Substitutions in a nanobody against a DUF2188 domain-containing protein

The target is a bacterial DUF2188 domain-containing protein: MARKVYWVKPDTDQWKVEHNNVALSRHNTKSAAVDAGTKVAKDNQPSQLRVMKENGTFDYEYTYGDDPFPPKG

The starting binder is a nanobody: EVQLVESGGGLVQAGGSLRLSCAASGFTFSKHEMGWYRQAPGKQRVVVASILRHGLRGYPDSVKGRFTISRDNAKNTVYLQMNSLKPEDTAVYYCAKDSDNDDDFSHWGQGTQVTVSS

Every structure, gain, loss and neutral effect described here is computed rather than measured.

Q: Is predicted binding increased, decreased or unchanged by D103S/F105W?

A: Decreased, by a wide margin. In the binder's CDR3, D103 rests against target K4 and hydrogen-bonds to the backbone of target V5, while F105 only grazes target N20. The variant cannot be placed reliably on the target. Serine may be too short for the backbone bond, but neither substitution is isolated. The start remains the running best.

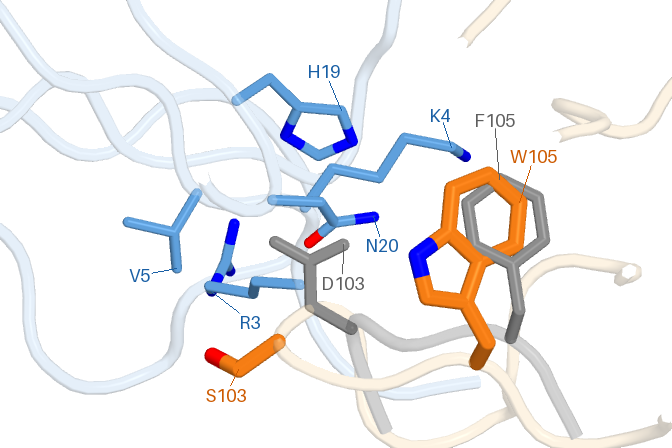
D103S/F105W near target R3, K4, V5, H19 and N20, with old side chains gray, new ones orange and target residues blue. Each close-up shows one of several predicted models, with close polar atoms joined by dashes; the text follows the consensus of the predictions, so the two can differ.

Q: Up, down or flat: predicted binding after H54S?

A: Up. In CDR2, histidine lies against target D43, whereas serine hydrogen-bonds to target N44 through both backbone and side chain. Binder L52 also gains packing against target Y6 and N44, and binder D103 gains a hydrogen bond to target H19. The smaller side chain probably lets the loop settle closer. H54S is carried forward.

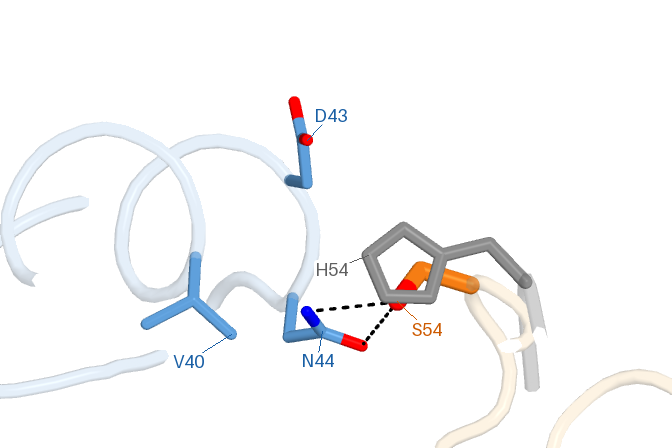
H54S beside target V40, D43 and N44.

Q: Should R57I be avoided?

A: Yes, predicted binding drops. This CDR2 arginine only brushes target L24, so lost contacts hardly explain why the variant has no dependable pose. Branched isoleucine may restrict the loop's backbone.

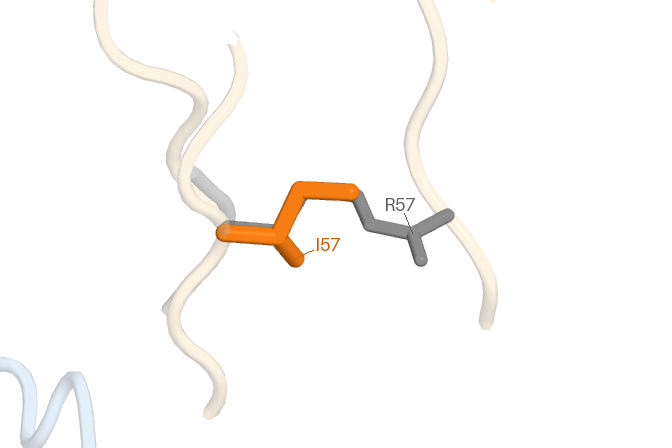
R57I, with no target residue close enough to draw.

Q: Does D100V undermine what the running best already does well?

A: Yes, modelled binding falls sharply, and the pose becomes uncertain. D100 in CDR3 forms a backbone-to-backbone hydrogen bond with target A2. Valine has the same backbone groups, so it may instead disturb the loop shape that aligns them.

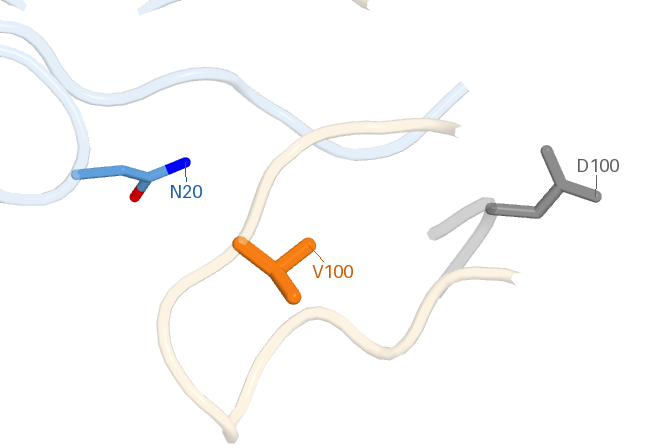
D100V laid onto the running best's pose, with target N20.

Q: What is the verdict on L56V/D103L: tighter, looser or the same?

A: Looser, by prediction. Binder L56 in CDR2 spans target L24 and V40, but the shorter valine reaches only L24. Binder D103 packs against target K4 and H19 and hydrogen-bonds to H19, N20 and the V5 backbone. Nonpolar leucine trades all of this for packing against V5. Neither substitution is kept.

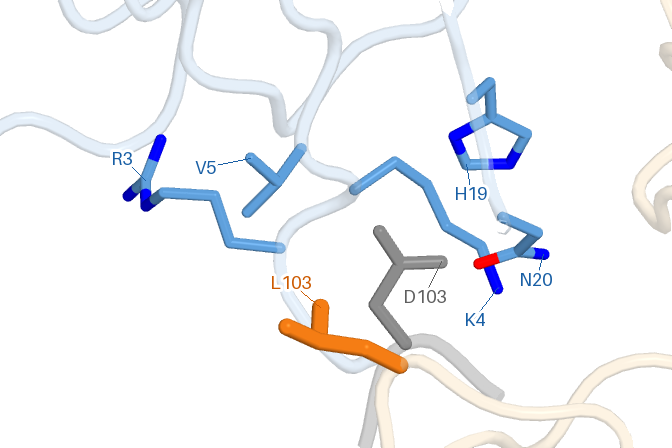
D103L amid target R3, K4, V5, H19 and N20.

Q: Does S54D/D103Y make this a weaker binder?

A: Yes, it is predicted to be much weaker, with no reliable placement. Binder S54 bonds to target N44, and binder D103 to target V5, H19 and N20. Aspartate at 54 might be repelled by target D43, and tyrosine might crowd its site, but this variant cannot separate the two.

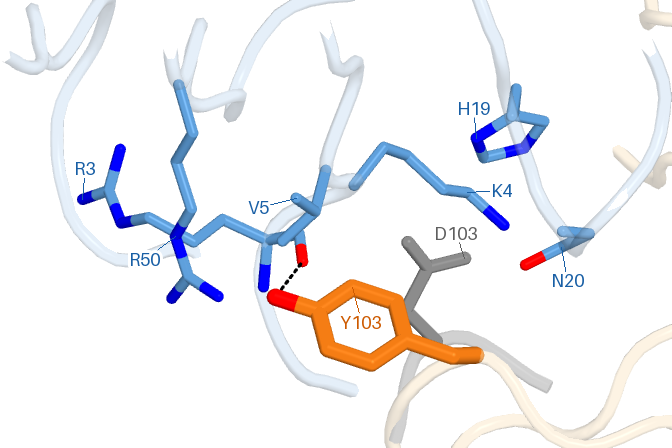
D103Y with target R3, K4, V5, H19, N20 and R50.

Q: Does D103L alone leave predicted binding increased, decreased or unchanged?

A: Greatly decreased, and no convincing complex emerges. The likely cause is losing the aspartate's hydrogen bonds and its negative charge beside target K4. Since L56V/D103L fares less badly, L56V appears to soften the loss.

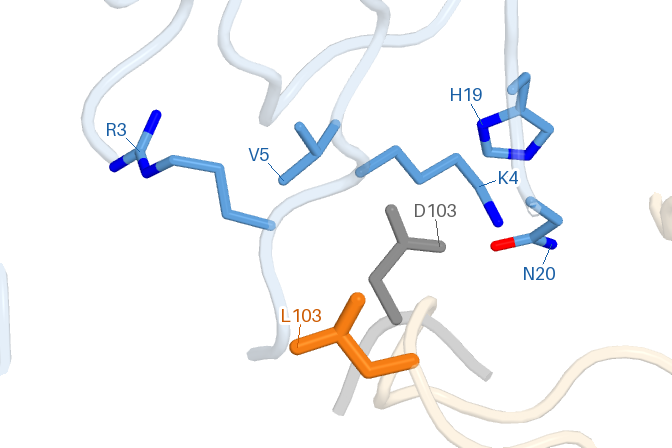
D103L beside target K4, V5, H19 and N20.

Q: After L56Y/D103Y, is predicted binding up, down or flat?

A: Down. Binder Y56 leaves target L24, keeps V40, and both packs against and hydrogen-bonds to D43. Binder Y103 merely skims target K4 and N20, without the aspartate's hydrogen bonds. Elsewhere, binder E33 gains a bond to target N20, and binder R53 loses its packing against target N44. The new contacts apparently cannot repay the losses.

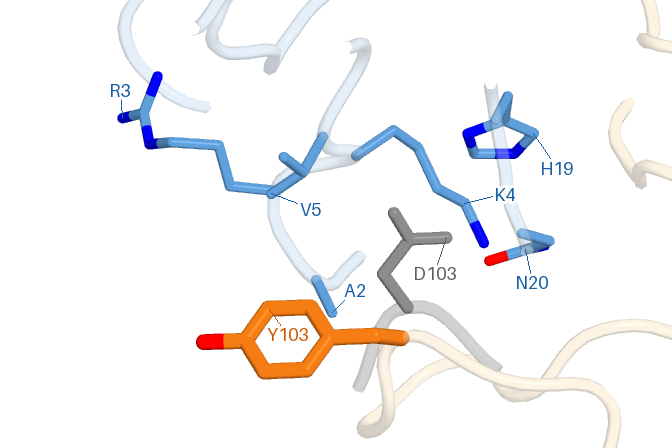
D103Y among target A2, R3, K4, V5, H19 and N20.

Q: Should D103Y on its own be avoided?

A: Yes, expected binding drops steeply and the pose is unresolved. A bulky ring seems a poor replacement for a short carboxylate between target K4, H19 and N20. The milder loss with L56Y/D103Y suggests that L56Y partly compensates in that pairing.

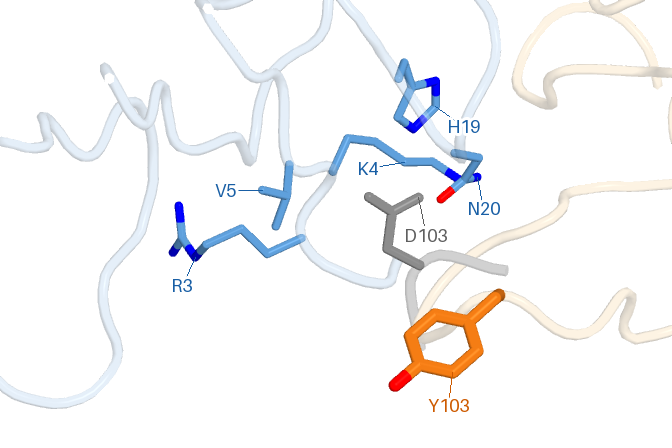
D103Y laid onto the running best's pose, near target K4, V5, H19 and N20.

Q: Does H32L undermine the running best's predicted hold on the target?

A: Yes, severely. H32 in CDR1 lies against target M1. Leucine might seem a good partner for methionine, yet the variant has no trustworthy pose. That contact alone does not explain the result, though histidine's shape or polarity may support the loop.

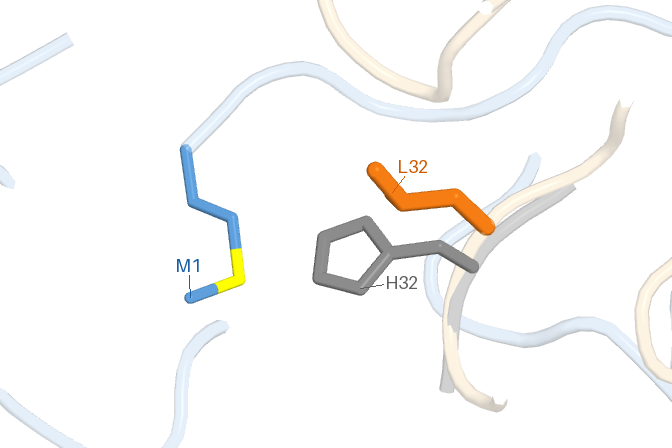
H32L next to target M1.

Q: Is the verdict on G58R tighter, looser or the same binding?

A: Far looser, as modelled, with no settled position on the target. G58 in CDR2 sits lightly against the target strand at V22, A23 and L24. A long, charged side chain probably has no room there.

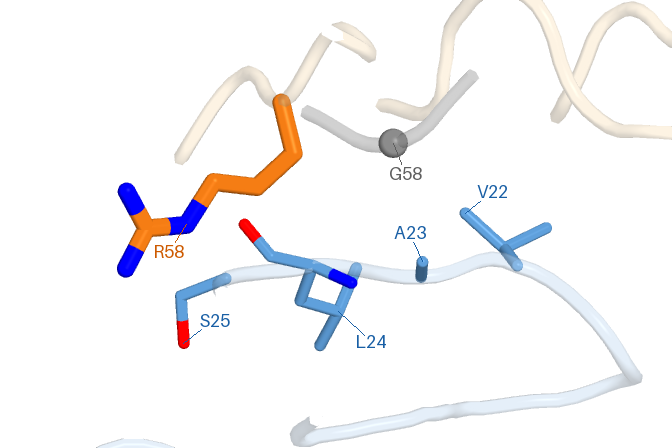
G58R alongside target V22, A23, L24 and S25.

Q: Does E33N make the nanobody a weaker binder?

A: Yes, far weaker in the prediction, which gives no reliable complex. E33 in CDR1 forms a salt bridge with target K4 and a hydrogen bond with target H19. Neutral asparagine cannot supply the salt bridge and may be too short to reach the histidine.

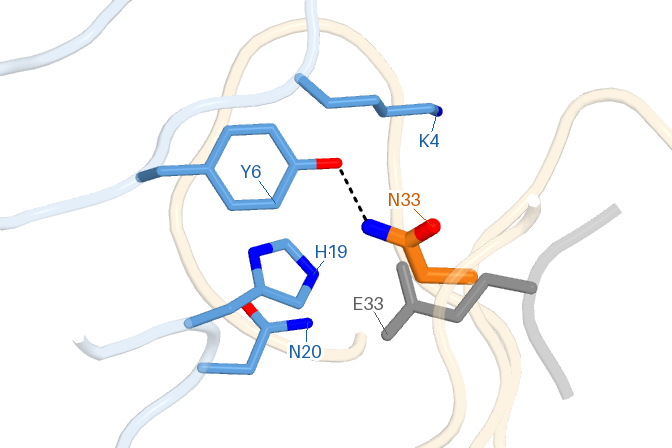
E33N with target K4, Y6, H19 and N20.

Q: How is the effect of R57G on predicted binding classified: increased, decreased or unchanged?

A: Greatly increased. Arginine grazes target L24, and glycine only grazes target A23 and L24. Binder E33 gains packing against target H19, but binder S54 loses its bonds to target N44, and binder L56 leaves target V40. These contacts do not explain so large a gain. Glycine may allow a favorable backbone shape, which would also fit the loss with isoleucine. R57G joins H54S in the running best.

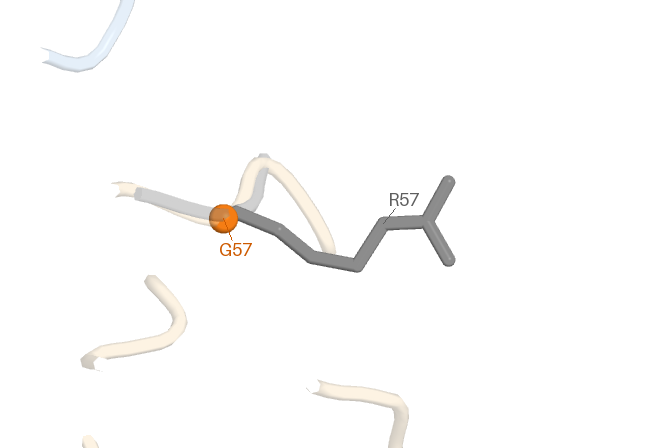
R57G, with no target residue near enough to show.

Q: Up, down or flat: modelled binding after R53Q/D102S?

A: Up. R53 in CDR2 packs against target N44 and bonds to the Q45 backbone, while glutamine lightly touches target M1, D43, N44 and Q45. Position 102 in CDR3 brushes target A2 before and after. Binder S54 regains its bonds to target N44 and binder L56 returns to target V40, although binder E33 loses its packing against target H19. CDR2 may be better seated, but neither substitution can be credited alone. Both are carried forward.

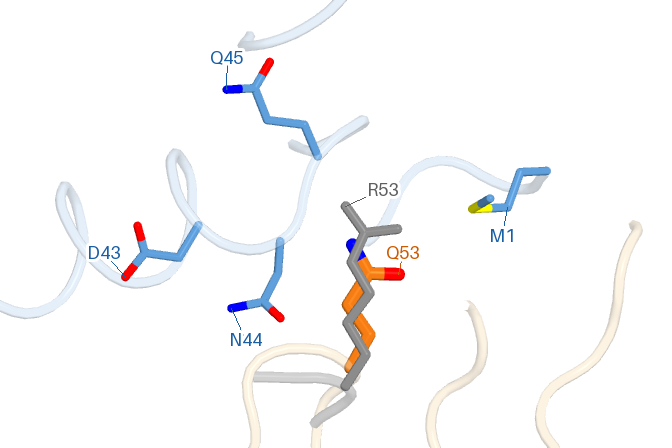
R53Q near target M1, D43, N44 and Q45.

Q: Should N101W be avoided?

A: Not necessarily, as predicted binding is about the same. N101 in CDR3 scarcely meets target A2, while tryptophan packs against target F69. The added aromatic contact brings no clear benefit, and the running best keeps asparagine.

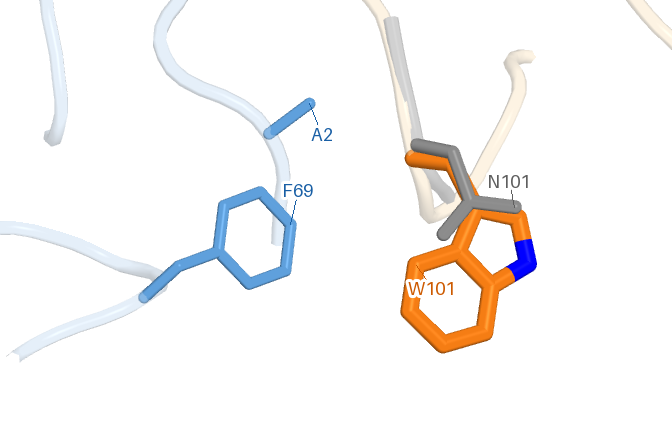
N101W with target A2 and F69.

Q: Does L56F/D103T undermine what the running best does well?

A: Yes, computed binding falls heavily and the pose is uncertain. Binder L56 packs against target L24 and V40, while binder D103 rests on target K4 and bonds to N20 and the V5 backbone. Losing aspartate is a plausible cause, given the other variants at 103, but the larger phenylalanine may contribute.

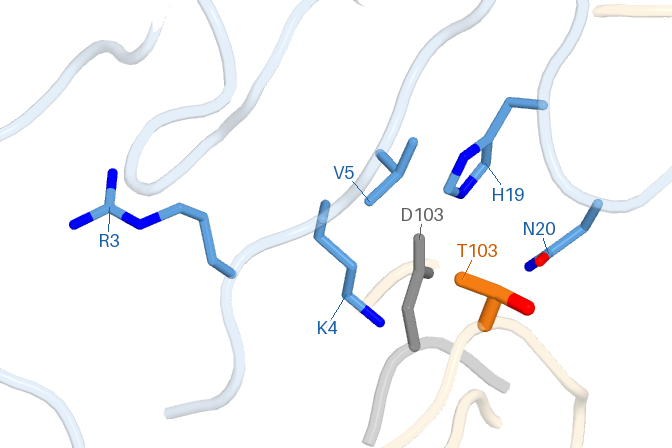
D103T among target R3, K4, V5, H19 and N20.

The best design overall carries R53Q/H54S/R57G/D102S and is predicted to bind far better than the start, with a confidently modelled interface: EVQLVESGGGLVQAGGSLRLSCAASGFTFSKHEMGWYRQAPGKQRVVVASILQSGLGGYPDSVKGRFTISRDNAKNTVYLQMNSLKPEDTAVYYCAKDSDNSDDFSHWGQGTQVTVSS

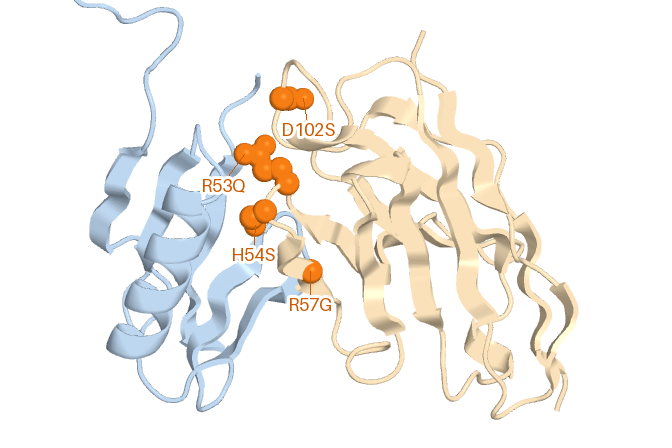
The final complex, with the target pale blue, the binder pale orange and side chains that differ from the start as orange spheres.

The predictions favor a binder that surrounds target K4 with acidic side chains. Binder E33 and D98 form salt bridges with it, E33 also bonds to target H19, and D103 bonds to target V5 and N20. Binder D100 and Y59 add backbone hydrogen bonds to target A2 and A23, respectively, and binder D61 pairs with target R26.

The favored design also supplies hydrophobic packing, with binder V47 on target V22, L52 on target Y6 and N44, and L56 on target L24 and V40. Small residues suit the neighboring CDR2 positions: serine at 54 to meet target N44, and glycine at 57 and 58. The predictions disfavor replacing binder D103, shortening and neutralizing E33, or placing leucine at 32, isoleucine at 57, arginine at 58 or valine at 100.